The binder covers a surface of the target, a UPF0033 domain-containing protein, made up of several strands, their adjoining loops and one side of a helix. It is an antibody Fv, with residues numbered sequentially along each chain.

Target sequence: MRGLFAFRTILCQDKAMTHIIDARGHRCPVPTLKLRRYLAEQPAGTTVVLLADDPMAQIDVPHFCNQNSYLLLSTETAAEGWRFEICRAD

Starting binder: VH: EVQLVQSGAEVKKPGSSVKVSCKASGGSFSSSAISWVRQAPGQGLEWMGVIIAGYGVIDYAQKFQGRVTITADESTSTAYMELSSLRSEDTAVYYCARENPSSRKNPVPYWGQGTLVTVSS VL: NFMLTQPHSVSESPGKTVTISCTRSSGKIDPDTVQWYQQRPGSAPTTVIYRANQRPSGVPDRFSGSIDSSSNSASLTISGLKTEDEADYYCQSQEDYSIIKVFGGGTKLTVL

The heavy chain lies against target I20, R24, H26, L51 and the turn around A79, while the light chain's CDR-L3 reaches target H19 to D22 and the helix bearing R37 and Y38. All structures and changes in binding described here are computed predictions, and none has been measured.

## Variant 1

The first swaps are heavy S31K/G54D. Heavy S31 hydrogen-bonds through its backbone to target R24 and rests on A79, while heavy G54 shares a backbone hydrogen bond with A79. In the prediction, this variant looks like a far worse binder than the starting design, which remains the current lead. It cannot be placed reliably on the target. Larger side chains may disturb these close backbone contacts, though neither swap is isolated.

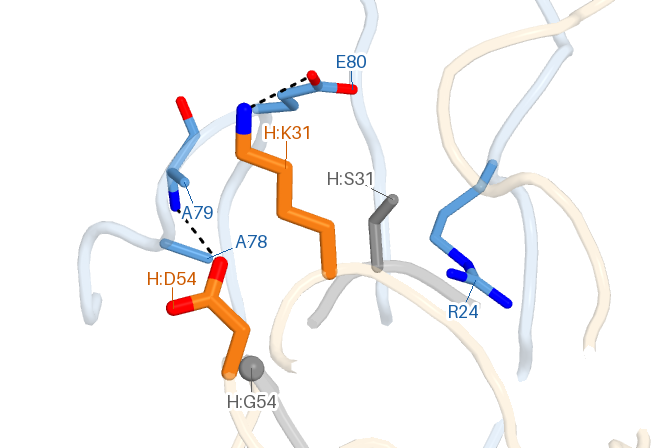
Heavy S31K/G54D, with old side chains in gray, new ones in orange and target R24, A79 and E80 in blue. Dashes in these pictures mark polar contacts in a single prediction; the description keeps to bonds found in a majority of the models.

## Variant 2

Heavy Y55R replaces a CDR-H2 tyrosine that nestles among target R24, L51, A78, A79, G81 and W82 and hydrogen-bonds to the backbones of A79 and G81. Predicted binding deteriorates sharply after the swap, and no dependable complex emerges. Arginine probably fills this site less well than an aromatic ring, and would bring positive charge near target R24.

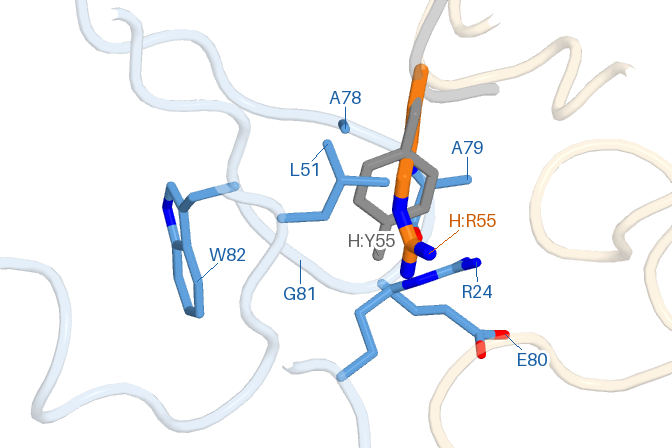
Heavy Y55R, overlaid on the earlier pose, with target R24, L51, A79 and W82.

## Variant 3

Heavy I52V/Y55A/S102N comes with light Y97L. Besides heavy Y55, this alters heavy I52, which leans on target R24, heavy S102, which grazes it, and light Y97, which meets target H19, R37 and Y38. Bearing these swaps, the binder is predicted to bind much less strongly. Its placement is uncertain. Loss of the heavy Y55 ring is a plausible cause, but cannot be separated from the rest.

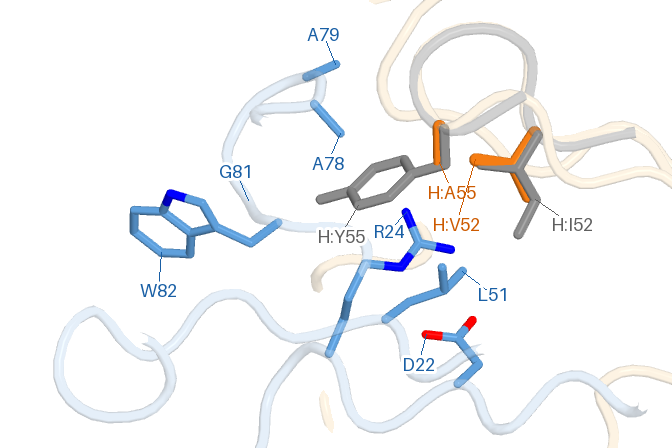
Heavy I52V/Y55A, overlaid on the earlier pose, with target R24, L51 and W82.

## Variant 4

Heavy I52D/Y55A/G56D/S102Q changes the same three heavy positions and also G56, which lightly brushes target R83. Predicted affinity worsens greatly, and the binding arrangement is unresolved. The aspartates might in principle pair with target R24 and R83, but apparently do not make up for the nonpolar surface removed.

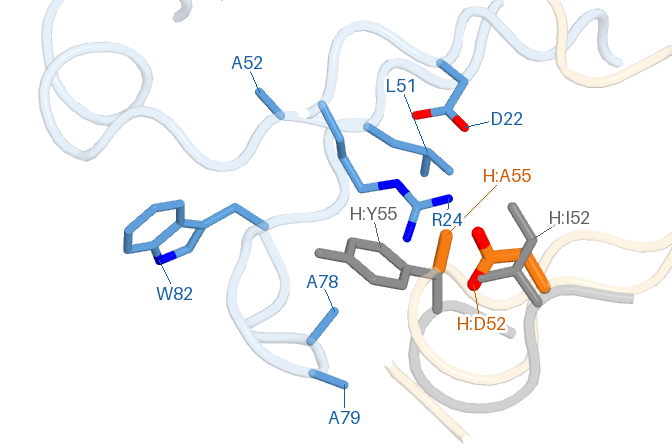
Heavy I52D/Y55A, overlaid on the earlier pose, with target D22, R24, L51 and W82.

## Variant 5

The swaps are heavy S28K/S30W/I52W/S103N. Heavy S28 and S30 skim target E80 and A79, respectively, heavy I52 meets target R24, and heavy S103 has no stable partner. The modelled variant looks like a far worse binder than the current lead. No reliable structure shows why, although two tryptophans may be too bulky for loops lying so near the target.

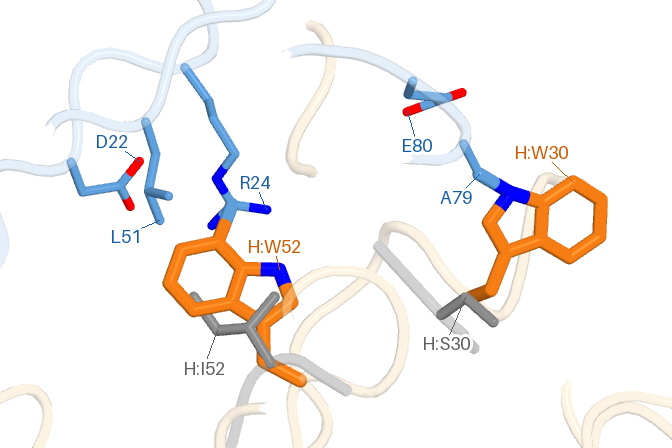
Heavy S30W/I52W with target R24, L51, A79 and E80.

## Variant 6

Heavy G54M changes only the glycine whose backbone bonds to that of target A79. Computed binding deteriorates steeply, leaving no trustworthy pose. With the earlier aspartate variant, this suggests that the position needs glycine, either for lack of room or for a backbone conformation that other residues adopt poorly.

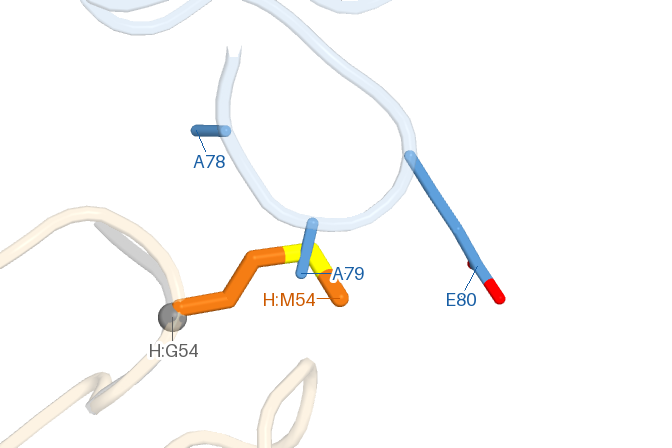
Heavy G54M, overlaid on the earlier pose, with target A78, A79 and E80.

## Variant 7

Heavy S31K is paired with light S98E. The heavy serine contacts target R24 and A79, and the light serine only grazes target H19 and I20. With both swaps, the binder is expected to bind less strongly.

Heavy K31 keeps the backbone bond to target R24 and forms a salt bridge with E80, while light E98 rests against target H19. Heavy R104 gains hydrogen bonds to target D22 and H26, but light Y97 loses contact with target R37. These mostly added contacts do not readily explain the decline.

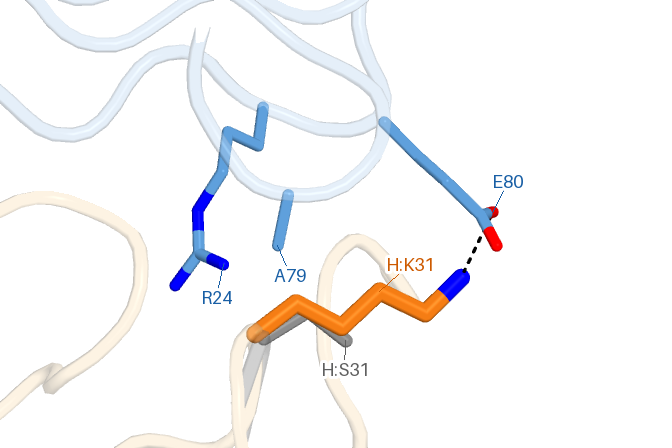
Heavy S31K with target R24, A79 and E80.

## Variant 8

Heavy S102G accompanies light Q54K/D96S/Y97G. Light Y97 lies against target R37 and Y38, heavy S102 and light D96 just reach target R24 and K34, respectively, and light Q54 makes no lasting contact. Modelled affinity worsens.

Light S96 hydrogen-bonds to target R37, and light G97 pairs backbones with target D22. Heavy G102 stays marginal and light K54 unengaged. Removing the side chain that covered the helix may cost more than the new bonds return.

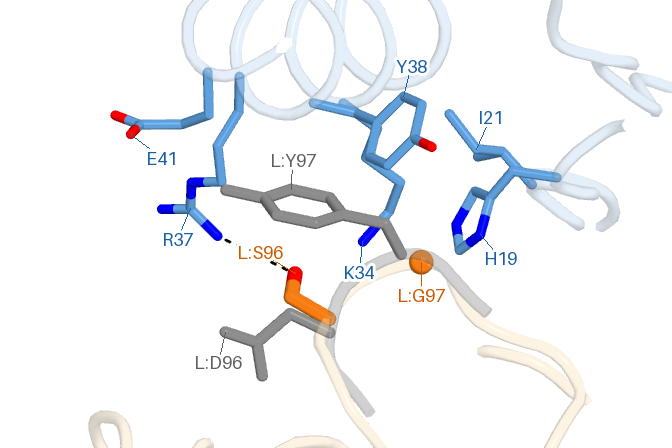
Light D96S/Y97G with target H19, K34, R37 and Y38.

## Variant 9

Heavy D59N replaces a CDR-H2 aspartate in faint contact with target I20. In the prediction, the variant looks like a better binder than the current lead, and it takes that place. Heavy N59 only brushes target T18 and I20, so direct contacts explain little. A neutral amide may be cheaper than a carboxylate to shield from water beside the nonpolar I20.

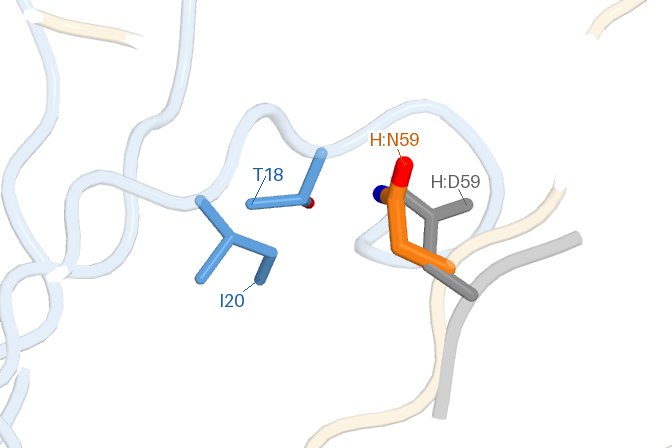
Heavy D59N with target T18 and I20.

## Variant 10

Heavy I52L, made on the lead carrying heavy N59, moves the branch point of the side chain beside target R24. Predicted binding deteriorates. Leucine still meets R24, but heavy P101 loses its contact with that arginine, and light I99 loses a backbone hydrogen bond with target I20. The shape of isoleucine seems to help seat the neighbouring loops.

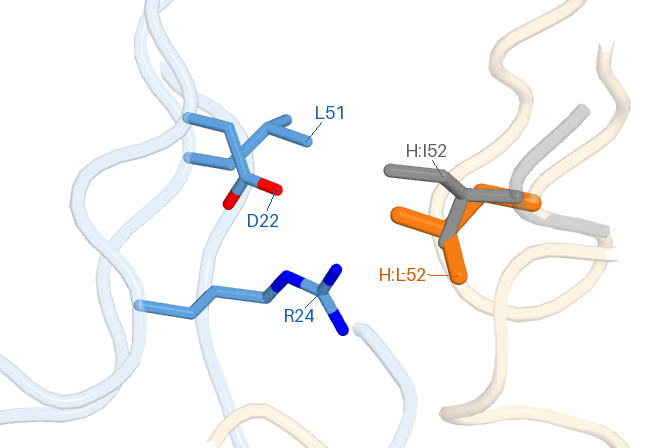
Heavy I52L with target D22, R24 and L51.

## Variant 11

Heavy I52T puts a smaller, polar residue at the same contact with target R24. Bearing this swap, the binder is computed to bind far less strongly, and its position becomes uncertain. Threonine is beta-branched like isoleucine, so branching alone appears insufficient without the nonpolar bulk.

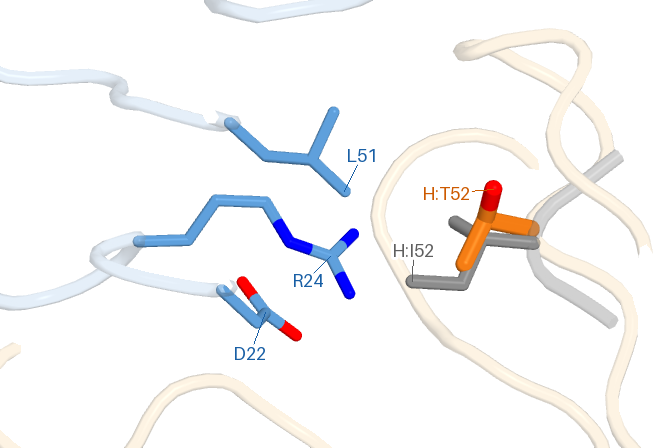
Heavy I52T with target D22, R24 and L51.

## Variant 12

Heavy V57L is combined with light D96L. The valine sits against target I20 and L51, and in the current lead the aspartate forms a salt bridge with target R37. Expected affinity worsens severely, with no well-defined complex. Leucine could crowd the valine's hydrophobic patch, and at light 96 it offers the basic helix no polar partner. Either swap could be responsible.

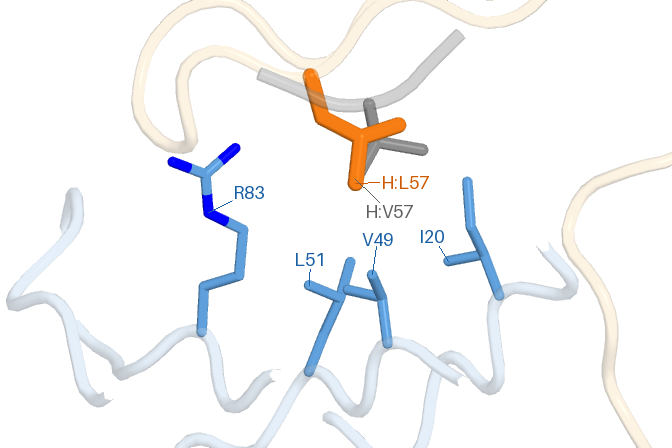
Heavy V57L with target I20, V49, L51 and R83.

## Variant 13

Heavy R104Y comes with light Y97L. The arginine lies along target G25 and H26, while the tyrosine contacts target I21, K34, R37 and Y38 and hydrogen-bonds to E41. The modelled variant looks like a better binder than the current lead, and both swaps are carried forward.

Heavy Y104 has no persistent contact. Light L97 fits against target A23, H26 and K34 and makes a backbone hydrogen bond with D22. Leucine may let CDR-L3 settle closer, and removing a positive charge near target R24 may also help, but the contributions are not separated.

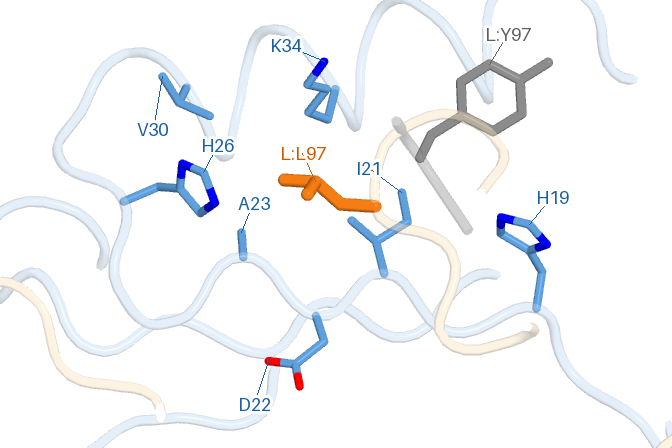
Light Y97L with target D22, A23, H26 and K34.

## Variant 14

Heavy S102E is paired with light D96S. The serine grazes target G25, and the aspartate now forms salt bridges with target K34 and R37. Predicted binding deteriorates greatly after these swaps.

Heavy E102 rests on target G25, close to the like-charged D53, and light S96 has just a hydrogen bond to target K34. Heavy P101 leaves target R24, while heavy S31 gains a bond to target A79. Charge repulsion is a likely burden, possibly compounded by the lost salt bridges.

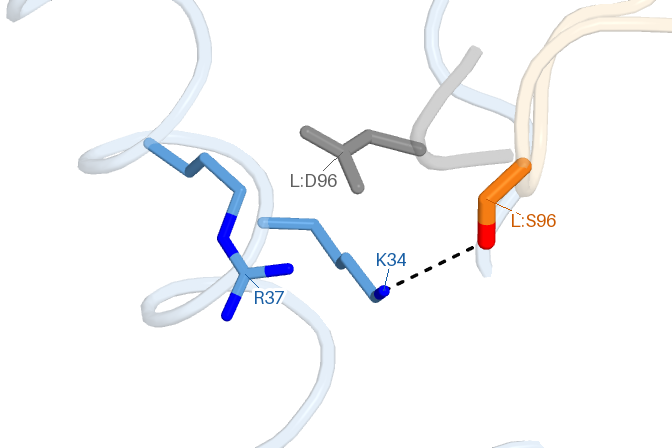
Light D96S with target K34 and R37.

## Variant 15

Heavy Y55I/G56N/S103T/Y104P replaces the tyrosine lodged at the target's A79 turn, two residues that skim target R83 and G25, and the unengaged heavy Y104. With these swaps, the binder is predicted to bind much more weakly.

Heavy I55 reaches only target L51 and A78 and makes none of the tyrosine's hydrogen bonds. The other new residues touch little or nothing. Hydrophobicity alone probably cannot replace a ring tipped with a hydroxyl.

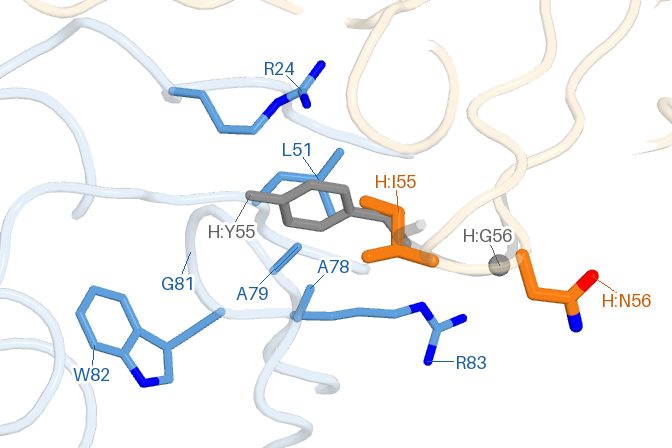
Heavy Y55I/G56N with target R24, L51, A78 and R83.

## Variant 16

Light D96R/L97Y reverses the charge paired with target K34 and R37, and restores tyrosine where leucine meets target D22, A23, H26 and K34. Computed affinity worsens sharply, and no credible pose is found. Because earlier leads accommodate light Y97, repulsion between the new arginine and the basic helix is the likelier cause.

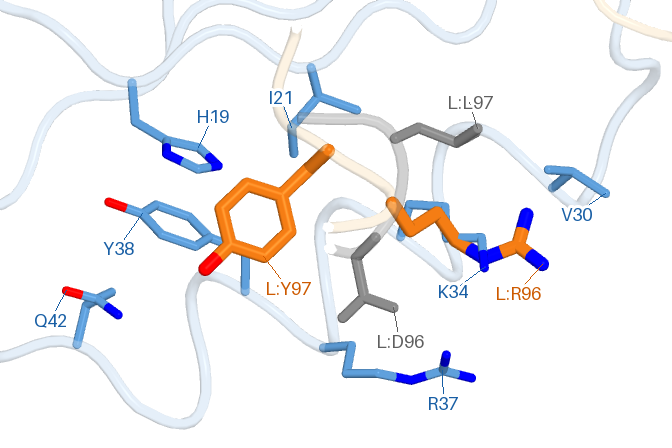
Light D96R/L97Y, overlaid on the earlier pose, with target K34, R37 and Y38.

## Variant 17

Heavy E99F/N106D accompanies light E95D/D96S. Of the old residues, only light D96 consistently engages the target, through salt bridges with K34 and R37. In the prediction, this variant looks like a better binder than the current lead, which it replaces.

Light S96 hydrogen-bonds to target R37 and, through its backbone, to K34. The other swapped residues still lack stable contacts. Elsewhere, heavy S103 bonds to target H26, heavy Y104 and K105 form a hydrogen bond and a salt bridge with target E80, and heavy P101 leaves target R24. The swaps may act indirectly by reshaping CDR-H3, though none can be credited alone.

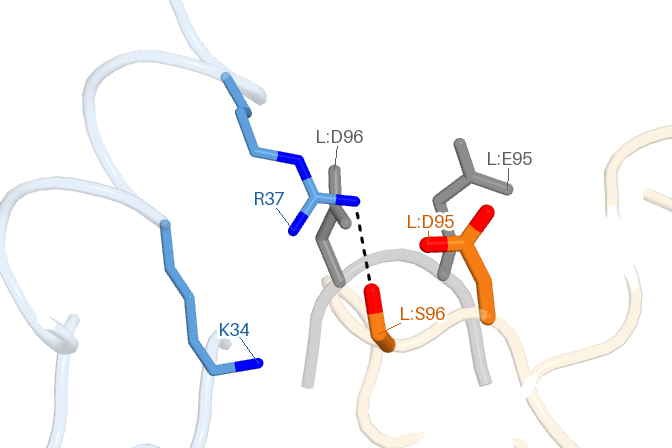
Light E95D/D96S with target K34 and R37.

## Variant 18

Heavy N59D comes with light D30N/T33L/L97F. Heavy N59 now rests on target M17 and bonds to the T18 backbone, and light L97 contacts target H19, K34, R37 and Y38. Light D30 and T33 have no regular target partner. Modelled binding deteriorates heavily, without a dependable structure. Reversing the favourable heavy D59N swap probably contributes, and phenylalanine may fit the helix less well.

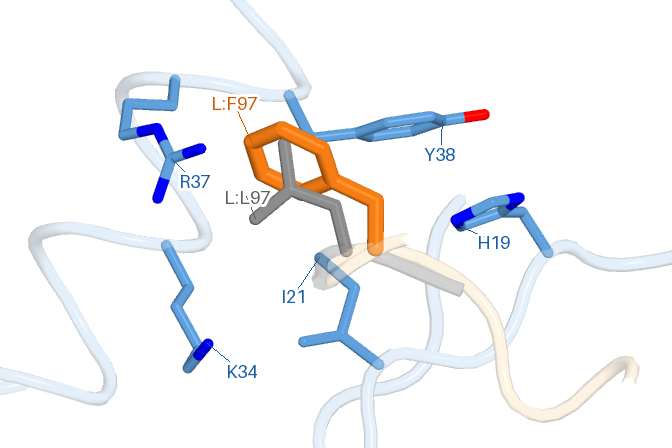
Light L97F, overlaid on the earlier pose, with target H19, K34, R37 and Y38.

## The resulting design

The best design is variant 17, which carries heavy D59N/E99F/R104Y/N106D and light E95D/D96S/Y97L. It is predicted to bind far better than the starting design, and its interface is modelled with confidence.

Final binder: VH: EVQLVQSGAEVKKPGSSVKVSCKASGGSFSSSAISWVRQAPGQGLEWMGVIIAGYGVINYAQKFQGRVTITADESTSTAYMELSSLRSEDTAVYYCARFNPSSYKDPVPYWGQGTLVTVSS VL: NFMLTQPHSVSESPGKTVTISCTRSSGKIDPDTVQWYQQRPGSAPTTVIYRANQRPSGVPDRFSGSIDSSSNSASLTISGLKTEDEADYYCQSQDSLSIIKVFGGGTKLTVL

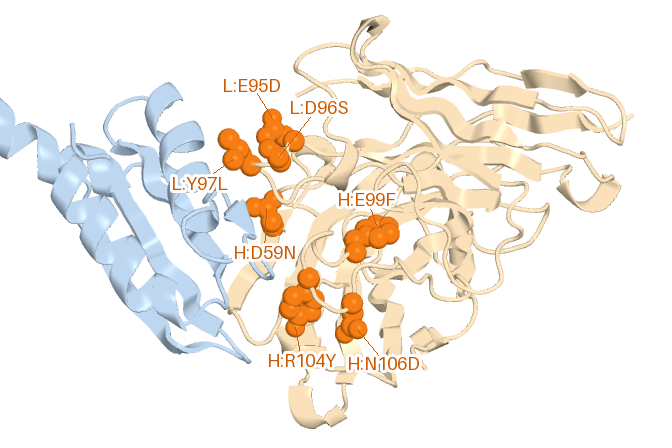
The whole final complex, with the target in pale blue, the binder in pale orange and side chains that differ from the start as orange spheres.

The predictions favor a binder anchored by CDR-H2, with glycine at heavy 54 against the target A79 backbone and tyrosine at heavy 55 between target R24, L51 and the turn. They prefer isoleucine at heavy 52, even over leucine, and asparagine over aspartate at heavy 59. Heavy V57 and light I99 supply aliphatic cover for target I20.

Evidence elsewhere comes from combined swaps and is less certain. The target helix bearing K34, R37 and Y38 appears to suit leucine at light 97 and a small polar partner, serine or aspartate, at light 96. Polar groups at heavy 103 to 105 can reach target H26 and E80, and residues outside the interface may help position them.

The predictions argue against adding a side chain at heavy 54, removing the ring at heavy 55, placing an acid near target D53, or presenting a positive or purely nonpolar residue at light 96. An added salt bridge or hydrogen bond does not by itself ensure better predicted binding.